Mutating a nanobody against a bacterial DUF2281 protein

The starting design was a 120-residue nanobody with no reliably predicted resting place on its target, a bacterial DUF2281 domain-containing protein. All structures and binding effects described here were computed, and none was measured.

Target sequence: MLPTFNADKNLETALLKLLERYSLEDIVETLYGYTDLQAELAKILQQDQAAANWDRQADALNIACEMLHEIYDDELDYLID

Starting nanobody: ELQLVESGGGLVQAGGSLTVSCAASGDNFYLLTMGWSRQAPGKERELVAEITRRGTTKYADTVKGRFTISRDNAKNTLYLQMNSLKPEDTAMYYCAARRPGGRRPENRHWGQGTQVTVSG

Here is the predicted structure of the unmutated complex.
Amino acid sequence: MLPTFNADKNLETALLKLLERYSLEDIVETLYGYTDLQAELAKILQQDQAAANWDRQADALNIACEMLHEIYDDELDYLID
Amino acid sequence: ELQLVESGGGLVQAGGSLTVSCAASGDNFYLLTMGWSRQAPGKERELVAEITRRGTTKYADTVKGRFTISRDNAKNTLYLQMNSLKPEDTAMYYCAARRPGGRRPENRHWGQGTQVTVSG
């Protein structure tokens, strides 16, 4: 039988609620910001291996942000409001 | 609290160049997405350019190829180099800061602005 379906449903439900209020680009950019912050904090704490791991994740998410921006040319929607 | 102070505005002839600067105070400048917006009299404020901490840039179509945004995280300073200026670039130019993902105008911290006037 499937693993606990509620754990998977809880994460999906939370993400779907966020997507009602935020675009996918907003959410991915926020995740980029989180990983970028963790990389900087790890550098400050001289945790080189942790900093490198966070940095790789931030790079991947930054690339995703760039690709999503190329797909969505809707920057003006936020400024017209 | 973050404070943003723009400078470098002025009067310039069409076809000319100008650099505006934004000095930031606060410990978190280097984490923020920084940008320039502009507002001409009687018009809505529009995004001109943005730059992330890692240097990823985007530009409004109306300025692409003429304007260059850059940042110096060690000096907590944001720049906008404006070339081939046109009278329609005349506006109050505002520095703005936001967290990644906080793209709505209400989630931005704004400076007081610096006036750029392009004559001719």

Residues are numbered sequentially along each chain, without an antibody numbering scheme. Every mutation was in the nanobody's binding loops, CDR1, CDR2 and CDR3, and each step was built on and compared with the best design so far.

The first step combined K58N in CDR2 with R103N/R108W in CDR3, and was predicted to impair binding. It removed three positive charges, which may be unhelpful against a target so rich in aspartate and glutamate. Neither design had a dependable placement, however, so no contact could explain the loss.

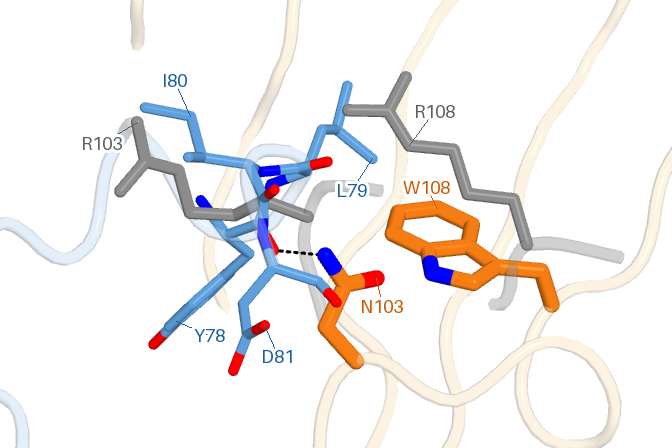
R103N/R108W near target Y78, L79, I80 and D81, with the old binder laid onto the new pose, old side chains in gray, new ones in orange and target residues in blue. The close-ups each come from a single predicted structure, whose polar contacts are dashed; some don't hold up in repeat predictions, and the text doesn't count them.

Next came T56H/K58Q in CDR2 with R104K in CDR3, and predicted affinity was lower. These mutations put a ring in place of a small hydroxyl side chain, removed one charge and exchanged another. The binding mode remained uncertain, and so did the cause.

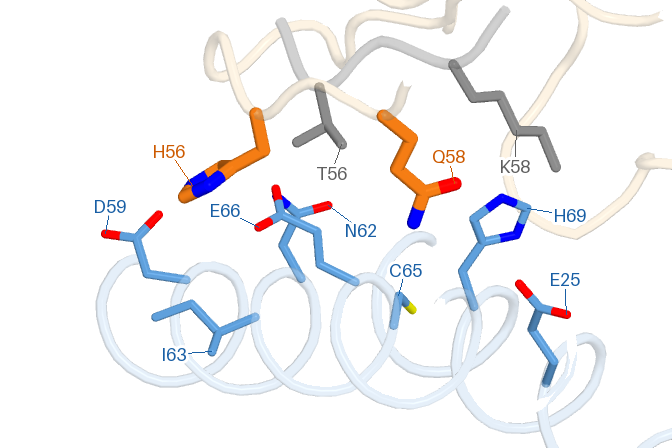
T56H/K58Q with target residues including E25, N62, E66 and H69.

R53Y, alone in CDR2, was predicted to be harmful. Tyrosine offered an aromatic ring in place of arginine's flexible, charged arm, but there was still no trustworthy interface in which to interpret the swap.

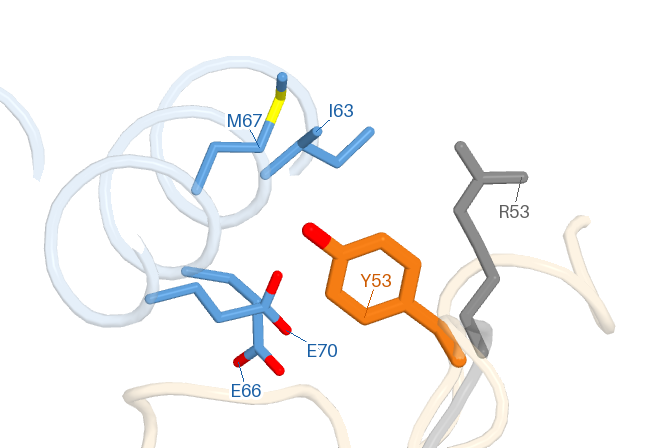
R53Y near target I63, E66, M67 and E70, with the old binder laid onto the new pose.

The fourth step joined K58R in CDR2 to R99K/G101F in CDR3 and gave a predicted loss. Two swaps preserved charge, while the third put a large ring on a glycine. Without a settled pose their effects could not be told apart, and the starting design stayed in place.

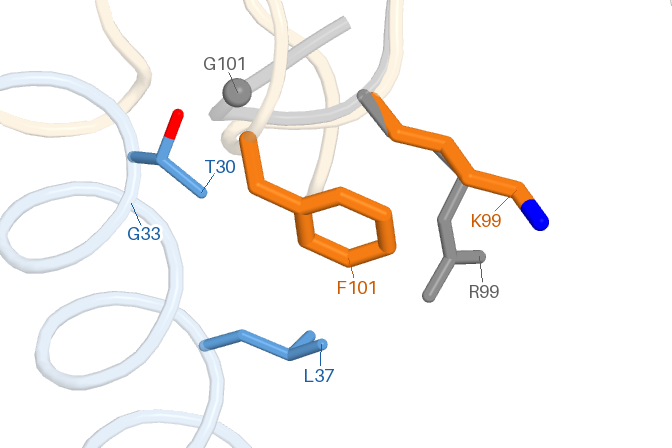
R99K/G101F beside target T30, G33 and L37.

G55Q/K58R in CDR2 with R108Y in CDR3 was predicted to improve binding. The nanobody now took up a defined position. Its R58 formed a salt bridge with target E25 and lay against target H69 and L76, while its Y108 rested on I80 in the target's tail. Nanobody Q55 made no consistent contact.

Arginine's broad, flat tip can pair with a carboxylate while lying against other side chains, which plausibly suited this spot. Yet K58R had also been part of the previous step's loss, so it could not take the credit alone. All three mutations were carried forward.

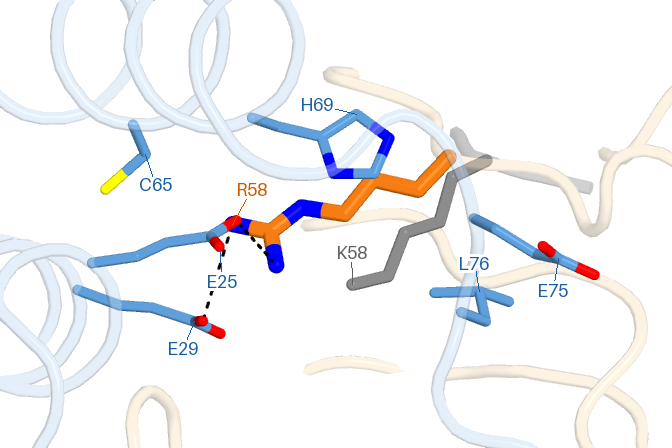
K58R among target residues including E25, H69 and L76.

G101F was then tried alone in CDR3, and predicted affinity was much lower. The glycine's backbone had made a hydrogen bond to target E29, and with phenylalanine the nanobody no longer had a reliable placement. Glycine permits tight turns and close approach, so a bulky ring probably kept the loop from presenting its backbone to the glutamate.

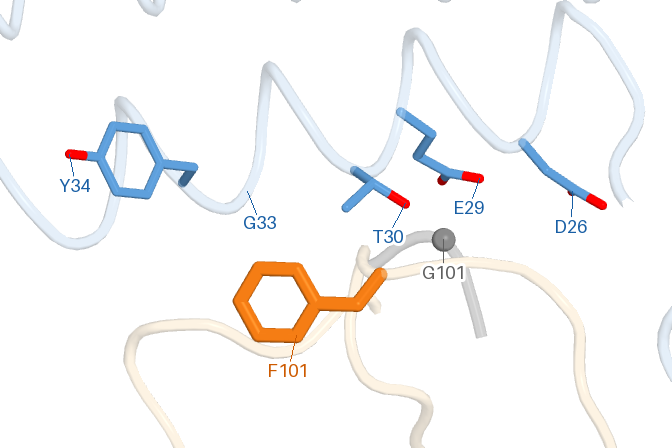
G101F with target D26, E29, T30, G33 and Y34.

T56S in CDR2 brought a predicted gain. Threonine had hydrogen-bonded to target N62 and leaned on target E66. Serine stayed against E66 and hydrogen-bonded to both its side chain and its backbone, suggesting that shedding a methyl group let the hydroxyl settle more favorably. Elsewhere, nanobody T33 gained a hydrogen bond to target E29, framework L47 met target L79, and the backbone of nanobody R53 bonded to target Y32. This became the best design so far.

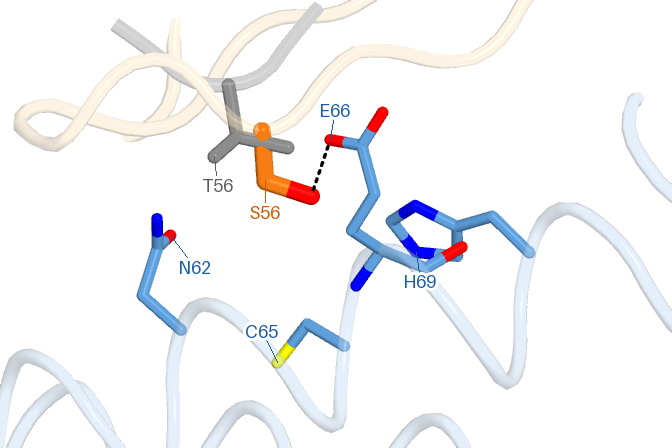
T56S beside target N62, C65, E66 and H69.

T52I, also in CDR2, was predicted to impair binding severely. Threonine had sat against target Y32 and hydrogen-bonded to target N62. Isoleucine is similarly branched but larger and has no hydroxyl, and the defined pose disappeared. The position appeared to need a compact polar side chain.

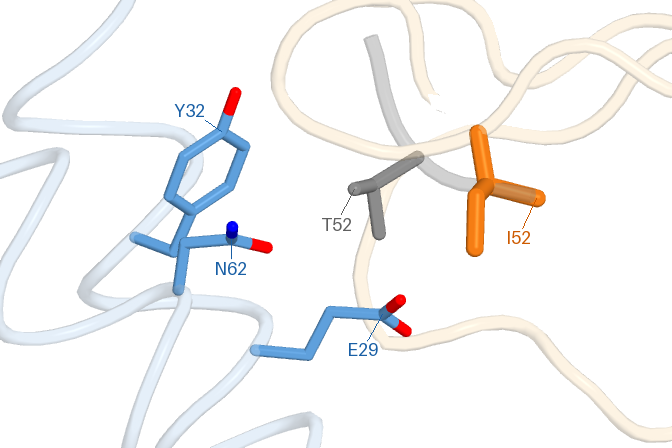
T52I with target E29, Y32 and N62.

R53L/T57V in CDR2 with G101S in CDR3 produced a large predicted loss. Nanobody R53 had formed salt bridges with target D36 and E40, which leucine cannot do. The backbones of nanobody T57 and G101 had bonded to target E66 and E29, respectively. The variant could not be placed reliably, and either lost charge or altered loop shape might have been responsible.

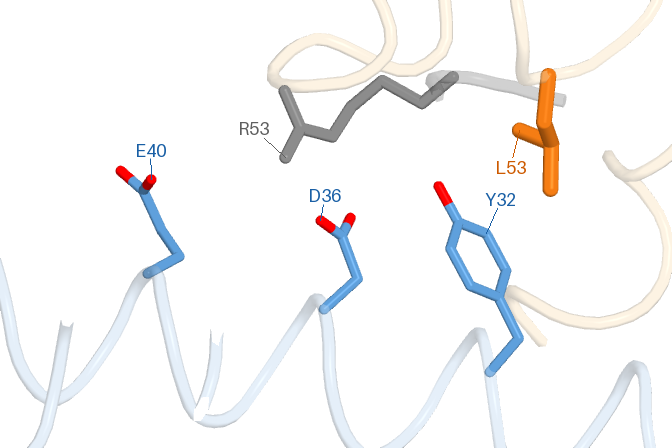
R53L near target Y32, D36 and E40.

With R53W in CDR2 and G101K/P105F in CDR3, predicted affinity fell sharply. Tryptophan removed the charge that had paired with target D36 and E40, and lysine replaced the glycine at target E29. The proline had only grazed target L79 and D81. No dependable pose remained, so adding a positive charge near E29 was not enough in this combination.

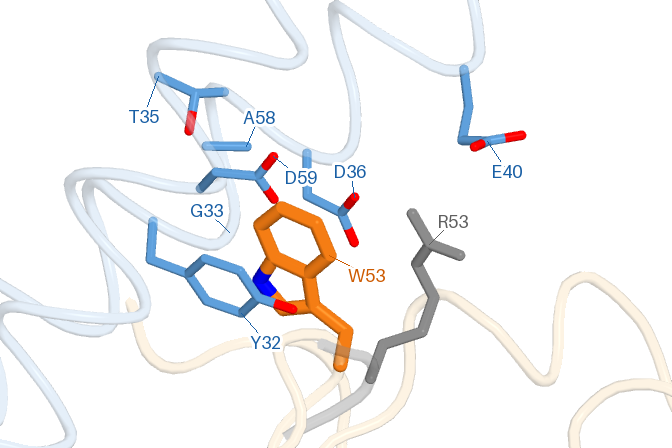
R53W with target residues including Y32, D36 and E40, the variant laid onto the earlier design's pose.

L31H in CDR1 with T52F/R53S in CDR2 was predicted to be very harmful. All three original residues had been engaged: the leucine against target E40, the threonine at target Y32 and N62, and the arginine at target D36 and E40. The placement became uncertain. Phenylalanine, like isoleucine before it, could not supply the side-chain hydrogen bond to N62, though its share of the loss was not isolated.

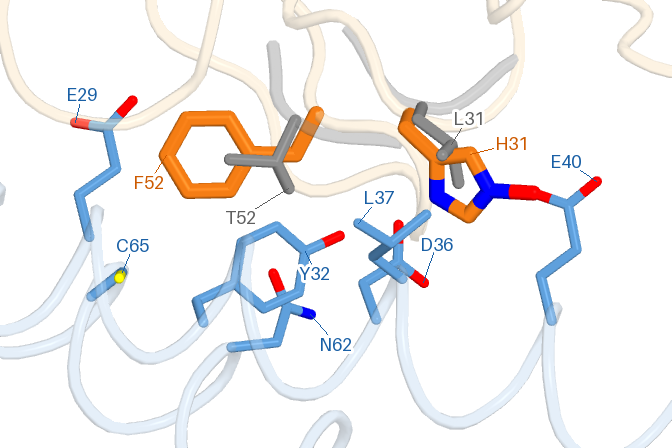
L31H/T52F among target residues including Y32, L37, E40 and N62.

T52L in CDR2 with R98K in CDR3 gave much lower predicted affinity. Leucine removed the hydroxyl that had bonded to target N62. Nanobody R98 had formed a salt bridge with target E29, and lysine kept the charge but had less reach and fewer hydrogen-bond donors. Either change could have unsettled the pose, which was no longer well defined.

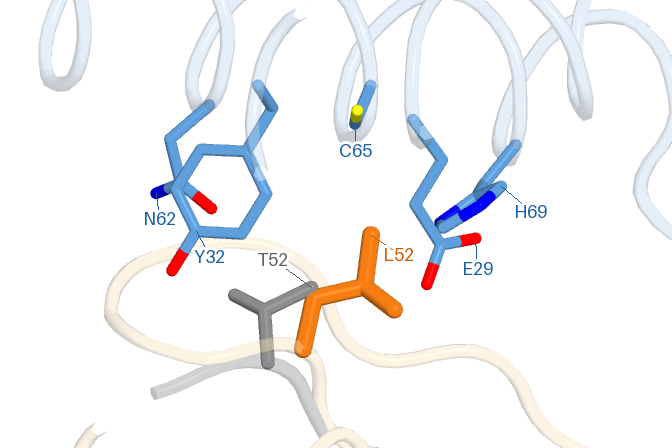
T52L near target residues including E29, Y32 and N62, the variant laid onto the earlier design's pose.

Y59W in CDR2 with P105Q in CDR3 was predicted to impair binding. The tyrosine had brushed target D73 and L76, whereas tryptophan brushed only L76. Glutamine sat more firmly against target L79 than proline had. Elsewhere, though, nanobody R53 lost its backbone bond to target Y32, and nanobody R103 left target D26. Closer contact at the tail may have come at the expense of the fit along the helix.

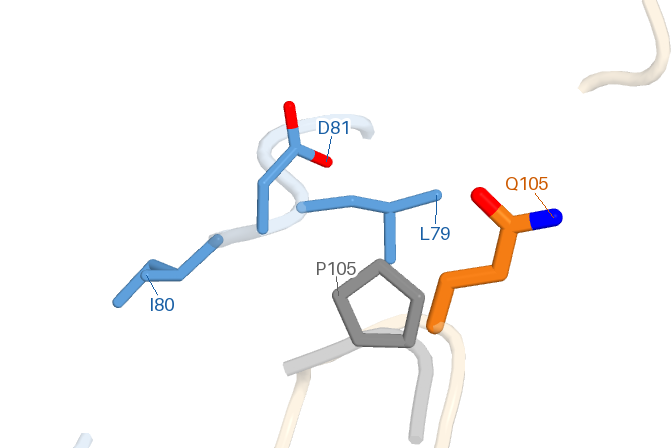
P105Q beside target L79, I80 and D81.

R53G, alone in CDR2, caused a large predicted loss. Deleting the side chain removed the salt bridges to target D36 and E40, and the nanobody lost its defined position. This version of the interface seemed to depend on the arginine, although glycine's extra flexibility could also have mattered.

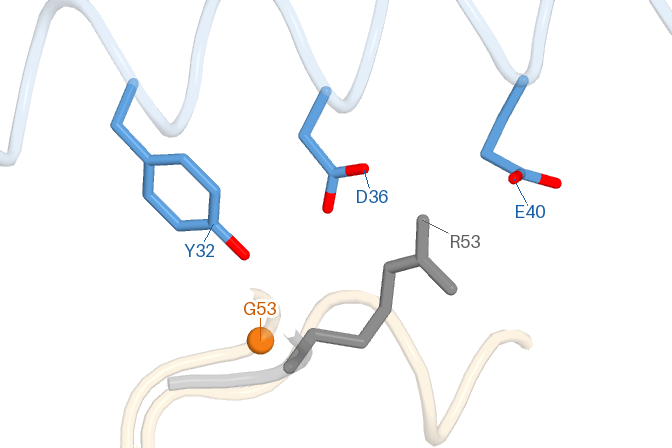
R53G with target Y32, D36 and E40, the variant laid onto the earlier design's pose.

N28L/T33I in CDR1 with T52N in CDR2 was predicted to be helpful. Nanobody L28 lightly touched target L37 and E40, where asparagine had made no lasting contact. Nanobody I33 lay against target E29 in place of threonine's hydrogen bond. Nanobody N52 gave up the packing on target Y32 but kept the bond to target N62, fitting the idea that this position needed polarity.

Around them, nanobody Y30 and S56 gained hydrogen bonds to target E40 and N62, respectively, and framework L47 met target Y78. Backbone bonds from nanobody R53 and R54 to target Y32, and from R54 to target N62, were lost. The gain belonged to the three mutations together, and all were kept.

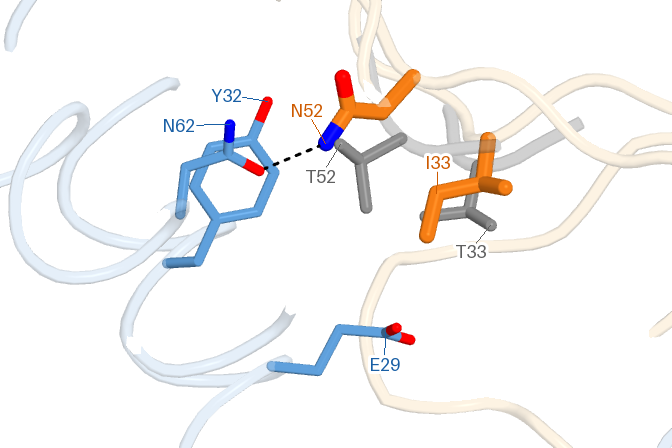
T33I/T52N beside target E29, Y32 and N62.

Y30N in CDR1 with R53G in CDR2 raised predicted affinity. Asparagine preserved tyrosine's hydrogen bond to target E40 with less bulk. Nanobody R53, by now bridging only to target D36, became a glycine that just skimmed target Y32. Nanobody L28 settled against target E40, and nanobody R99 bonded to the backbone of target G33. A salt bridge between nanobody R103 and target D26 disappeared, but so did a close approach of like charges between nanobody R104 and target R21.

The same R53G had been very harmful in the earlier prediction. Perhaps the remodelled CDR1 had taken over the hold on target E40 and made the arginine dispensable, though the role of Y30N could not be separated from that of the preceding mutations. This variant became the best design so far.

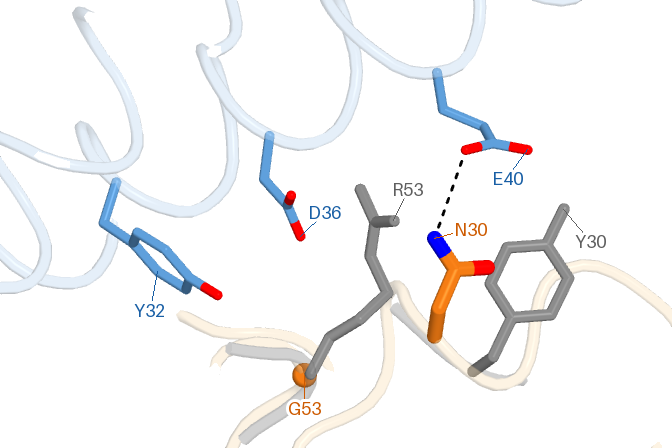
Y30N/R53G near target Y32, D36 and E40.

R58E in CDR2 with P100V/P105L in CDR3 was predicted to weaken binding greatly. Nanobody R58 had formed salt bridges with target E25 and D74 and had both hydrogen-bonded to and rested on target H69. Nanobody P100 had nestled against target E29, Y32 and G33, and P105 against target I80. None of the replacements held a consistent contact, the nanobody shifted, and its L28, N30 and L31 all let go of target E40. Repulsion between the new glutamate and the target's acids was a likely contributor, but losing two rigid prolines may also have reshaped CDR3.

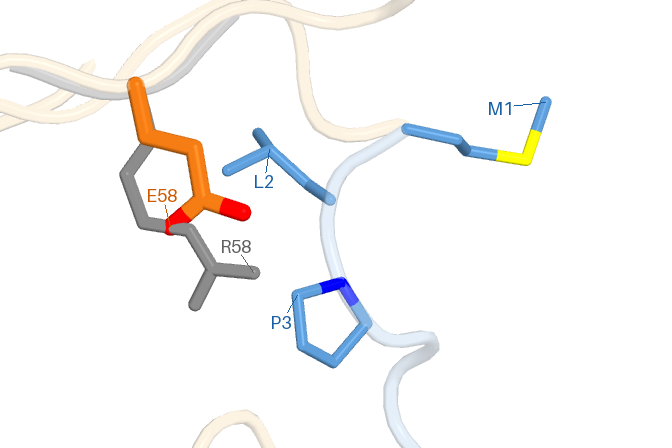
R58E with target M1, L2 and P3, the old binder laid onto the new pose.

The best design overall was the one produced by the Y30N/R53G step. It carried N28L/Y30N/T33I/T52N/R53G/G55Q/T56S/K58R/R108Y, with a confidently modelled interface and much higher predicted affinity than the start.

Final nanobody: ELQLVESGGGLVQAGGSLTVSCAASGDLFNLLIMGWSRQAPGKERELVAEINGRQSTRYADTVKGRFTISRDNAKNTLYLQMNSLKPEDTAMYYCAARRPGGRRPENYHWGQGTQVTVSG

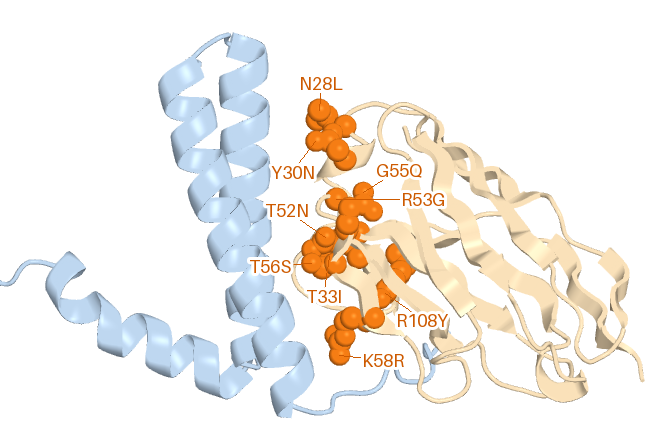
The whole final complex, with the target in pale blue, the nanobody in pale orange and side chains that differ from the start as orange spheres.

The predictions favored a binder that met this target's acidic helices and tail with well-placed arginines. In the final model, nanobody R54 paired with target D36, D55 and D59, R58 with target E25 and D74, and R98 with target E29. Compact polar side chains supplied hydrogen bonds: nanobody N52 to target N62, S56 to target N62 and E66, and N30 to target E40. In CDR3, P100 lay against the helix while G101 and G102 offered their backbones to target E29. Nonpolar residues completed the fit, with nanobody L28 and L31 around target E40, I33 on target E29, L47 on target L76 and P105 on target I80.

The predictions argued most directly against a larger hydrophobic residue at nanobody position 52 and a bulky one at 101. Removing the positive charge at 58 or replacing the CDR3 prolines also accompanied predicted losses, though only in combinations. Position 53 depended on its surroundings: giving up its arginine was favored only alongside other changes, in a design where CDR1 had its own hydrogen bond to target E40.